The target is ribonuclease VapC from Gammaproteobacteria: MKLFLDACAVIYLIESHQEQGRKTRVLVDDARKANAQLAVSRLSFLECRVLPLKTRNAELLDCYDRFFRLPGLEIVELDTTVIDIATELRANHAGTLRTPDAIQLACALLSGADQFLTGDKKLAAIQEIKVIVV

The starting binder is a nanobody (VHH): EVQLVESGGGLVQPGGSLRLSCAASGFTSSIVFMAWYRQAPGKGRELVAGITSSGNIKYADSVKGRFTISRDNAKNTLYLQMNSLRPEDTAVYYCAALEFPRDSGGSIKFYWGQGTLVTVSS

Co-folded model of the target and the binder:
């Protein structure tokens, strides 16, 4: 089993002290106990670090650096294959799927993930992969 | 009904070769991505090689230079030529296809074959 986290799920996992963060940590902990593989996109490395860089939050940057270096974490790089799939996703969801979301979904599909974990309720309507909203 | 049927798996010695085939049928819309994935015991499923409808090809780093993916559009068949096989290539190999509907109300579907076992052993 492979669980893919989009950027908001990673941010909840690392930063949130509220219910969405708690739910995300429980789901990730349960997956790790079951020896499921975790996957993320390289795009999430960008998105998670923008605000910490802007605010010069070195401690939070270090937390993200450690997360992205976790043993067994799969990081899907943004290559031409990802872009091709993301383009098709946007074309078939024109006007409702934004480019960052299309890239995240393309990475999840390419990784062979079974589930897509997000905090964005609007992605619950996506049928290409099993979406879990926290 | 949509079907992906893999063939060509088996037992081979290190350094040997195998050719996997995946016959695709029953699709009613465009297949925009086809790929081979593999799953070794106790591990997650990983991409081995994939090809998009635009012809872009991706390989896992561990197989670059040894494996070649190709697609015969006339036969709707995906191939994986595996050369210089190593014990770490031992896995169940799955064919997968991503079907995108042409109509805005349709679901994009990611289909999986049953898998074919490849064993590389002395």
């Amino acid at each position: 089993m492979k669980l893919f986290l989009d950027a908001c799920a990673v941010i909840y996992l690392i930063e949130s002290h509220q219910e969405q963060g708690r739910k995300t940590r429980v789901l990730v902990d349960d997956a790790r106990k079951a020896n499921a593989q975790l996957a993320v996109s390289r795009l999430s490395f960008l998105e998670c670090r923008v605000l910490p860089l802007k605010t010069r939050n070195a401690e939070l940057l270090d937390c993200y650096d450690r997360f992205f270096r976790l043993p067994g974490l799969e990081i899907v790089e943004l290559d031409t294959t990802v872009i091709d799939i993301a383009t098709e996703l946007r074309a078939n969801h024109a006007g409702t799927l934004r480019t960052p979301d299309a890239i995240q979904l393309a990475c999840a599909l390419l990784s062979g993930a079974d589930q897509f974990l997000t905090g964005d309720k609007k992605l619950a309507a996506i049928q290409e992969i099993k979406v879990i909203v926290v | 009904e949509v079907q992906l049927v893999e063939s060509g798996g088996g037992l081979v010695q290190p350094g040997g070769s195998l050719r996997l085939s995946c016959a695709a049928s029953g699709f009613t819309s465009s297949i925009v991505f086809m790929a081979w994935y593999r799953q070794a015991p106790g591990k997650g499923r990983e991409l081995v090689a994939g090809i998009t409808s635009s012809g872009n090809i991706k390989y896992a780093d561990s197989v670059k230079g040894r494996f070649t993916i190709s697609r015969d559009n006339a036969k709707n068949t995906l191939y994986l030529q595996m050369n210089s096989l190593r014990p770490e290539d031992t896995a169940v190999y799955y064919c997968a296809a991503l079907e995108f509907p042409r109509d805005s109300g349709g679901s994009i579907k990611f289909y999986w074959g049953q898998g074919t076992l490849v064993t590389v052993s002395s």

The site centres on a target helix bearing Thr80, Thr81, Asp84, Ile85, Glu88, Leu89 and Asn92, with Glu77 and Asp79 just before it and Leu109 and Leu110 on a second helix. The binder's CDR2 loop meets the start of the first helix, CDR1 its middle and CDR3 its far end, while framework residues cover target Leu110. Numbering is sequential along each chain and follows no antibody scheme. Every structure and binding outcome described here is computed rather than measured.

## Design 1: Lys58Arg

Lys58Arg, in CDR2, registers as a large gain for predicted binding over the starting nanobody. Lysine already forms a salt bridge with target Asp79 and lies against Thr81 and Leu110. Arginine keeps these contacts and adds a hydrogen bond to the backbone of target Glu77. Its broad guanidinium group can serve several acceptors at once, which probably explains the gain, although contacts elsewhere also shift. This design becomes the current lead.

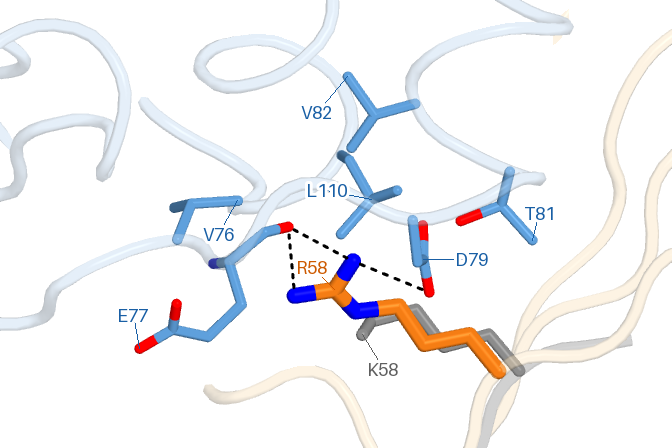
Lys58Arg, with the old side chain gray, the new one orange, and target residues including Glu77, Asp79, Thr81 and Leu110 blue. Only one of the repeated predictions is pictured each time, with dashes for its possible hydrogen bonds; the text goes by what most predictions agree on, which may be fewer bonds.

## Design 2: Thr52Leu and Ser104Thr

Carrying Thr52Leu in CDR2 and Ser104Thr in CDR3, the modelled complex appears far less stable than the current lead. Binder Thr52 touches target Thr81 and hydrogen-bonds to Asp84, whereas binder Ser104 has no consistent partner. The edited nanobody cannot be placed reliably, so its contacts are unknown. Loss of the hydroxyl at position 52 is a plausible cause, but the edits are not separated, and both are dropped.

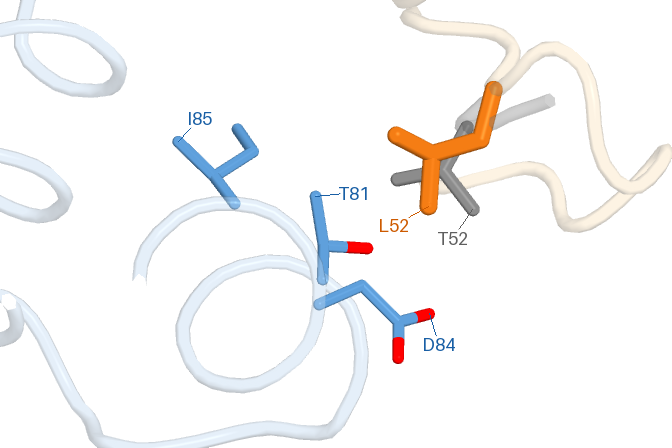
Thr52Leu beside target Thr81, Asp84 and Ile85.

## Design 3: Arg58Ile

With Arg58Ile, predicted binding suffers heavily. Isoleucine retains contact with target Thr81 but gives up the Asp79 salt bridge, the Glu77 backbone bond and the contact with Leu110. A short, uncharged side chain seems poorly suited to this acidic edge of the site, and Arg58 stays.

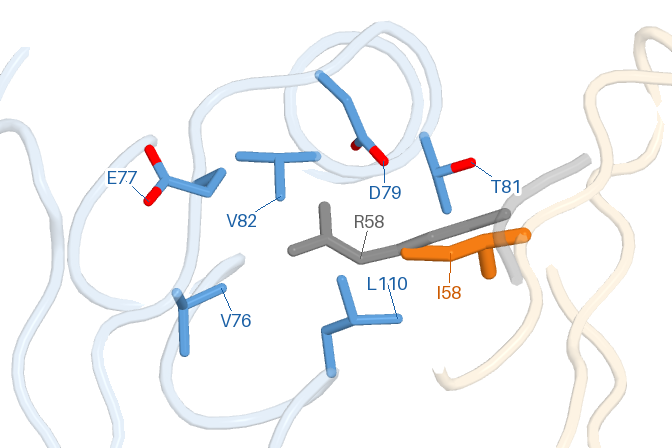
Arg58Ile among target Glu77, Asp79, Thr81 and Leu110.

## Design 4: Ser54Arg and Glu99Arg

Ser54Arg and Glu99Arg on the binder move predicted binding up from the current lead. In CDR2, Ser54 only grazes target Asp84, while the longer, positively charged arginine rests against it and forms a salt bridge. Binder position 99, in CDR3, has no persistent target contact before or after. The new bridge may contribute, as may altered charge or shifts along CDR3, so neither edit can be credited alone. Both enter the current lead.

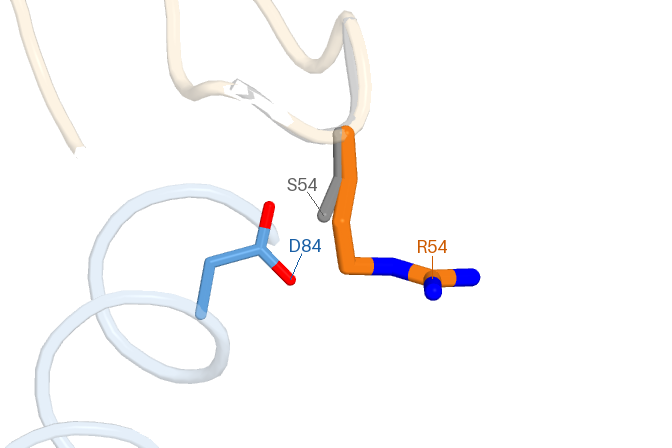
Ser54Arg next to target Asp84.

## Design 5: Ser107Thr

Ser107Thr, in CDR3, amounts to no real change in predicted binding. Neither serine nor threonine engages the target steadily in this background, so the added methyl group presumably has little to act on. The edit is not retained.

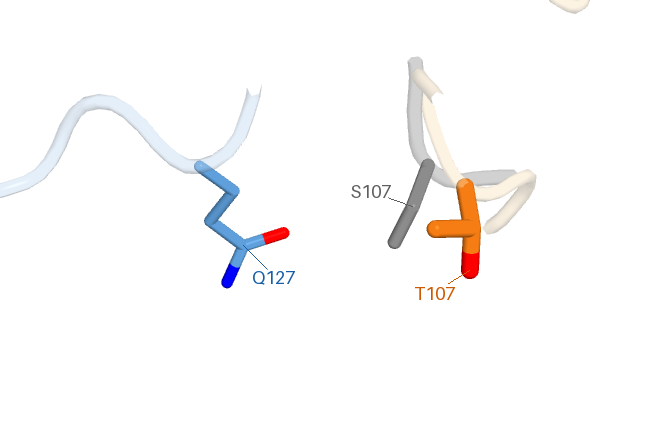
Ser107Thr near target Gln127.

## Design 6: Ile57Leu and Arg58His

With Ile57Leu and Arg58His in CDR2, the computed complex appears much less stable than the current lead. Binder residue 57 only brushes the target in either form. Histidine still touches target Thr81, but replaces the Asp79 salt bridge with a hydrogen bond and loses Glu77 and Leu110. Its shorter reach and mostly neutral ring are likely causes, consistent with Arg58Ile, although an effect of Ile57Leu cannot be excluded. Neither edit is kept.

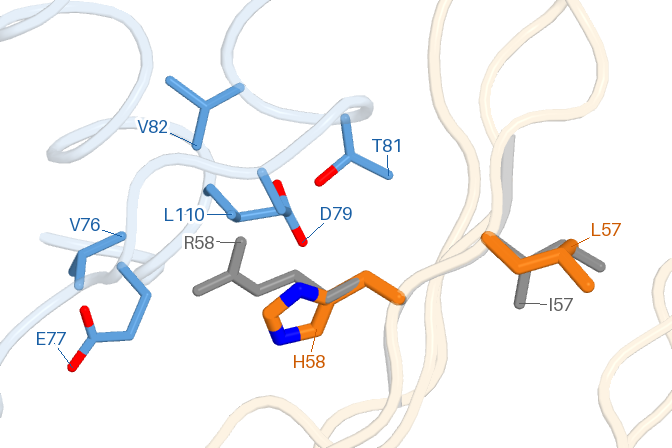
Arg58His and Ile57Leu with target Glu77, Asp79, Thr81 and Leu110.

## Design 7: Thr52Ala

In the case of Thr52Ala, predicted binding falls sharply. Threonine fits against target Thr81 and Asp84 and hydrogen-bonds to the latter, whereas alanine scarcely reaches Asp84. New nonpolar contacts elsewhere apparently cannot replace that bond and close fit, and Thr52 stays.

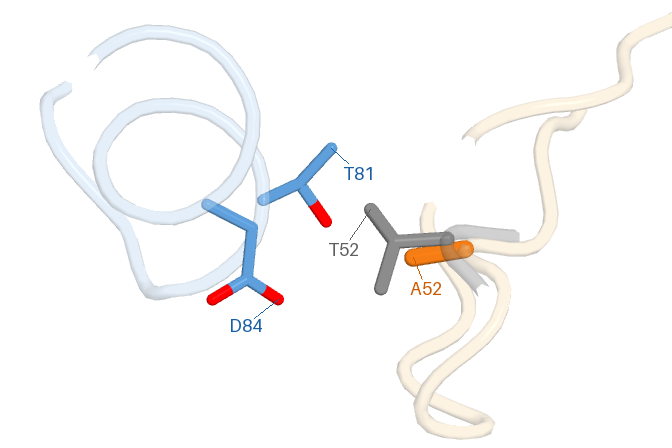
Thr52Ala facing target Thr81 and Asp84.

## Design 8: Ile108Val

Ile108Val in the binder's CDR3 leaves predicted binding flat against the current lead. Valine is one carbon smaller but sits against target Asn92 and Glu128 as isoleucine does, suggesting that the extra carbon adds little. The current lead keeps Ile108.

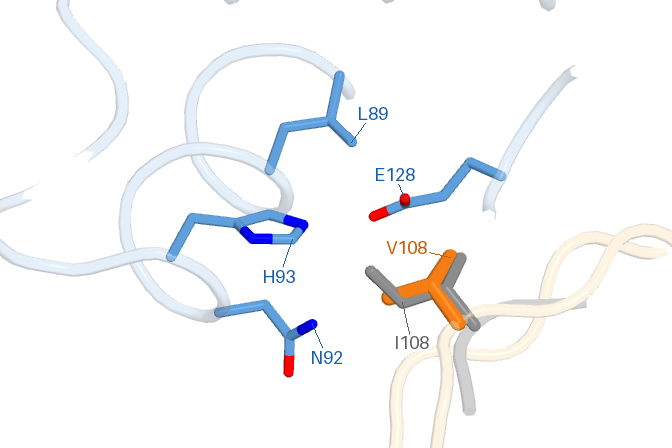
Ile108Val with target Leu89, Asn92, His93 and Glu128.

## Design 9: Phe110Ile

Phe110Ile, also in CDR3, reads as neutral for predicted binding. Both side chains make hydrophobic contact with target Leu109, which therefore does not seem to need an aromatic partner. The edit is not carried forward.

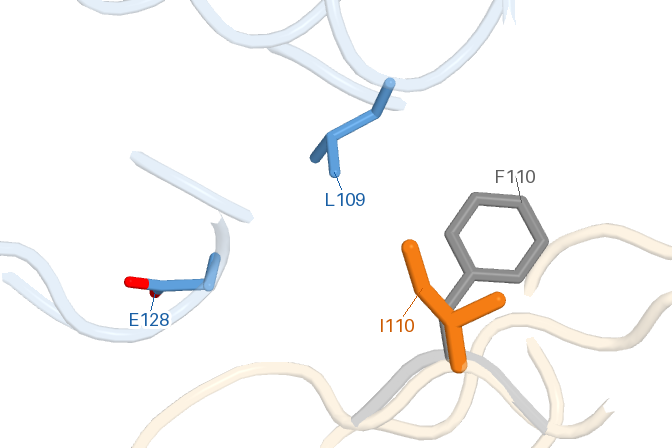
Phe110Ile beside target Leu109 and Glu128.

## Design 10: Phe100Ile

Carrying Phe100Ile in CDR3, the modelled complex appears more stable than the current lead. Isoleucine meets the same target residues as phenylalanine, namely Glu88, Leu89 and Asn92, and the backbone of neighbouring binder Pro101 gains a hydrogen bond to target Asn92. The more compact side chain may let the loop settle better against the helix. Ile100 joins Arg54, Arg58 and Arg99 in the current lead.

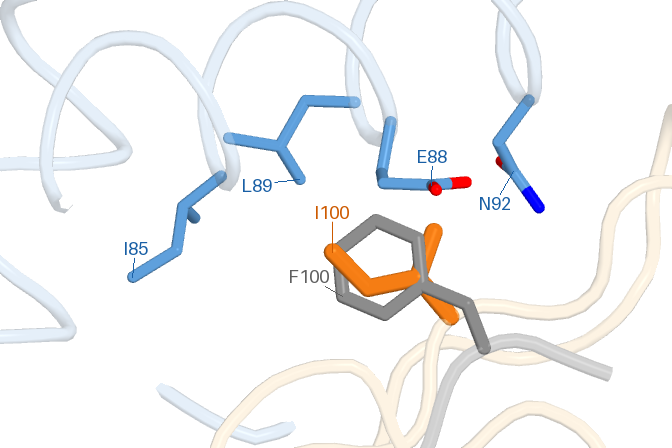
Phe100Ile against target Ile85, Glu88, Leu89 and Asn92.

## Design 11: Asn56Leu

With Asn56Leu in CDR2, predicted binding suffers greatly. Asparagine touches target Thr80 and hydrogen-bonds to Asp84. Leucine touches both but cannot form the bond, and binder Arg54 also loses its close packing with target Asp84. Placing a hydrocarbon against a carboxylate while removing one of its donors is probably costly. The edit is dropped.

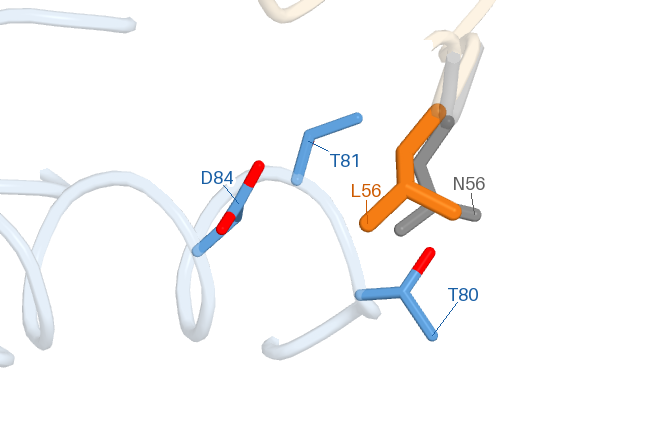
Asn56Leu beside target Thr80, Thr81 and Asp84.

## Design 12: Ile108Val with Ile100 present

Ile108Val, now on the binder carrying Ile100, leaves computed binding level with the current lead. Valine preserves the contacts with target Asn92 and Glu128 and adds one with Leu89, without evident benefit. Either branched side chain is thus tolerated in both backgrounds, and Ile108 remains.

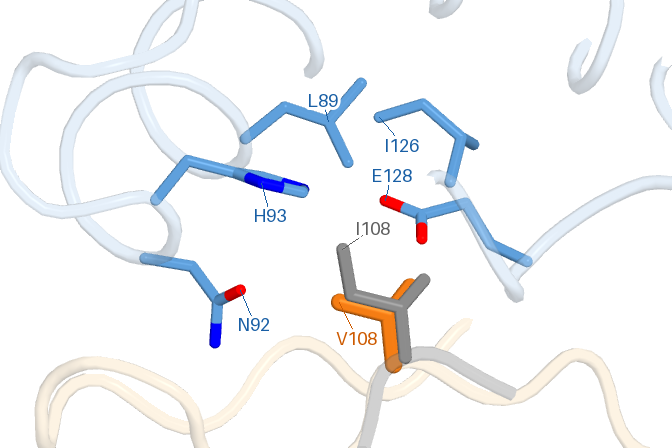
Ile108Val among target Leu89, Asn92, His93, Ile126 and Glu128.

## Design 13: Asp103Gly

Asp103Gly, in CDR3, is of little consequence for predicted binding. Aspartate only skims target Asn92, and glycine has no lasting contact, so the side chain appears peripheral to the interface. The current lead is unchanged.

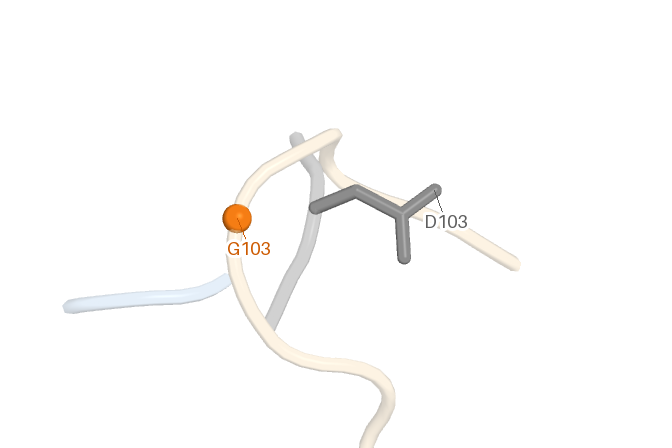
Asp103Gly, with no target residue near enough to be drawn.

## Design 14: Phe33Lys

With Phe33Lys in CDR1, the predicted complex appears far less stable than the current lead. Phenylalanine rests on target Ile85. The lysine variant docks differently, with Lys33 touching target Cys63 and forming a salt bridge to Glu59. A charge is probably hard to accommodate against hydrophobic Ile85, and the new bridge belongs to another pose, so it does not reinforce the original interface. Phe33 stays.

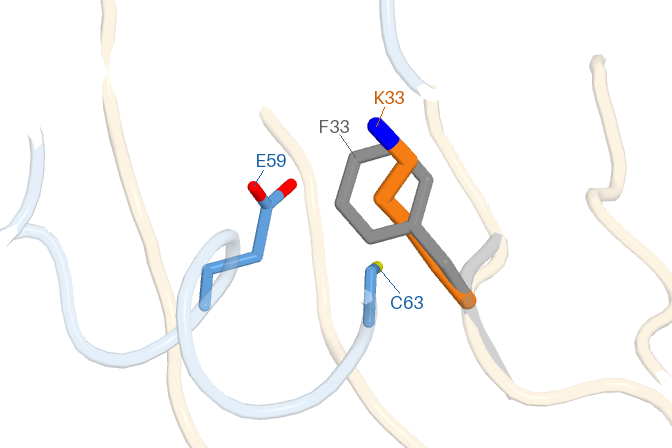
Phe33Lys with target Glu59 and Cys63, the old binder overlaid on the new pose.

## Design 15: Thr52Gln

In the case of Thr52Gln, expected binding drops steeply. Like threonine, glutamine contacts target Thr81 and hydrogen-bonds to Asp84, so its own contacts do not explain the result. Nearby, however, binder Arg54 loses its salt bridge with target Asp84, and binder Asn56 loses its contact with target Thr80. The longer side chain may crowd its neighbours. Together with the alanine and leucine variants, this suggests that position 52 needs both compactness and a hydrogen-bond donor. Threonine is retained.

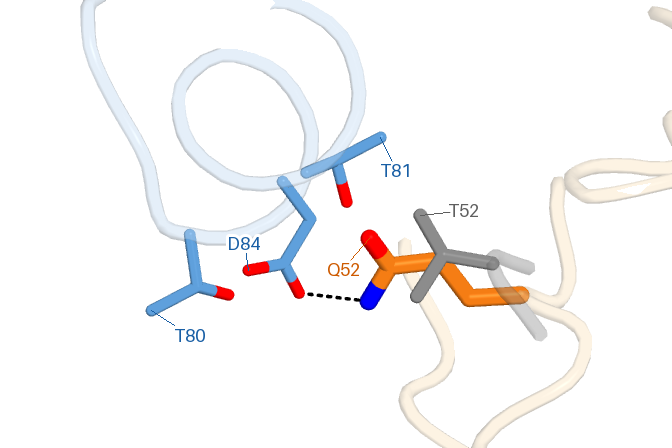
Thr52Gln facing target Thr80, Thr81 and Asp84.

## Design 16: Asn56Ser

Asn56Ser on the binder holds predicted binding about even with the current lead. Serine preserves the hydrogen bond to target Asp84 and the contact with Thr80, while adding a bond to Thr80 and touching Thr81. The contrast with leucine suggests that a polar partner for target Asp84 matters more here than exact shape. The current lead keeps Asn56.

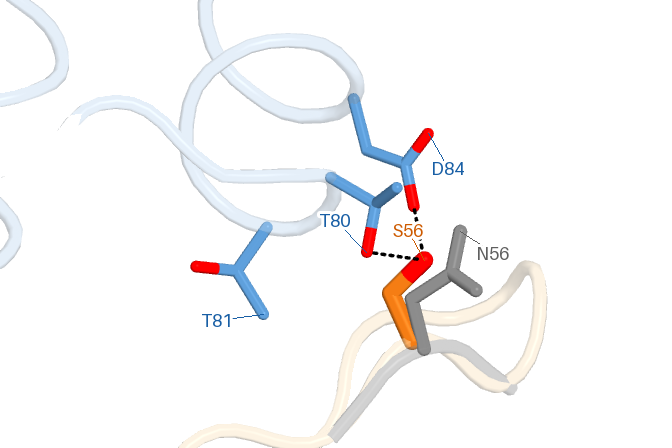
Asn56Ser beside target Thr80, Thr81 and Asp84.

## Design 17: Pro101Leu

Pro101Leu, in CDR3, counts as a loss for predicted binding. The backbone hydrogen bond to target Asn92 survives, but binder Ile108 no longer lies against that residue. Proline's ring restricts the backbone and may hold the loop in a useful shape that leucine supports less well. The edit is dropped.

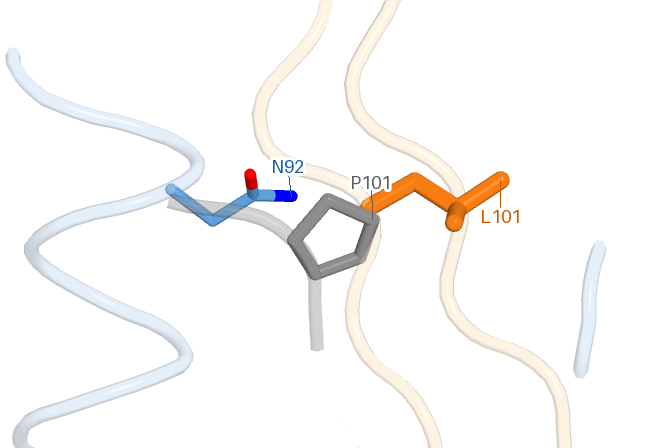
Pro101Leu next to target Asn92.

## The final design

The best design overall is design 10, which carries Ser54Arg, Lys58Arg, Glu99Arg and Phe100Ile. It is predicted to bind far better than the starting nanobody, and its interface is modelled with confidence.

Its sequence is: EVQLVESGGGLVQPGGSLRLSCAASGFTSSIVFMAWYRQAPGKGRELVAGITSRGNIRYADSVKGRFTISRDNAKNTLYLQMNSLRPEDTAVYYCAALRIPRDSGGSIKFYWGQGTLVTVSS

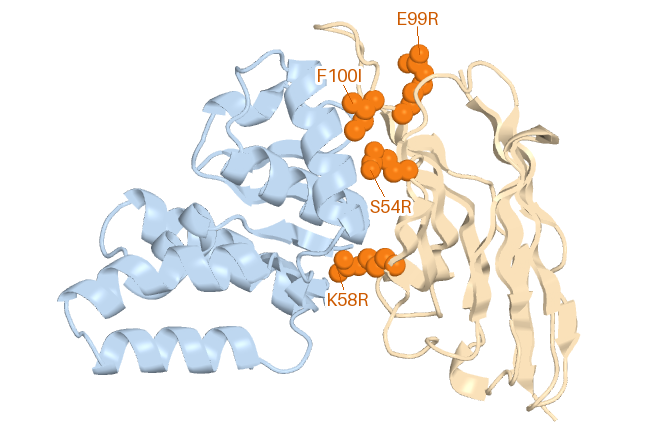
The whole final complex, with the target pale blue, the binder pale orange and the side chains that differ from the start as orange spheres.

## What the target favors

The predictions favor a polar, positively charged CDR2 over the acidic start of the target helix. Binder position 58 does best with arginine, which reaches both Asp79 and the Glu77 backbone on the target. Target Asp84 is best served by a compact threonine at binder position 52 and a small donor, asparagine or serine, at 56. Binder Arg54 adds a salt bridge there, though its benefit is seen only together with Arg99.

Farther along the helix, the predictions favor hydrophobic binder residues, with Phe33 over target Ile85 and isoleucine rather than phenylalanine at 100, followed by Pro101. Framework Tyr37 and Leu47 cover target Leu110 but are untested. Binder positions 103, 107, 108 and 110 tolerate the replacements tried without gain.

The changes to avoid in the binder are shorter, uncharged residues at 58, nonpolar or longer ones at 52, a hydrophobic residue at 56, lysine at 33 and leucine in place of Pro101.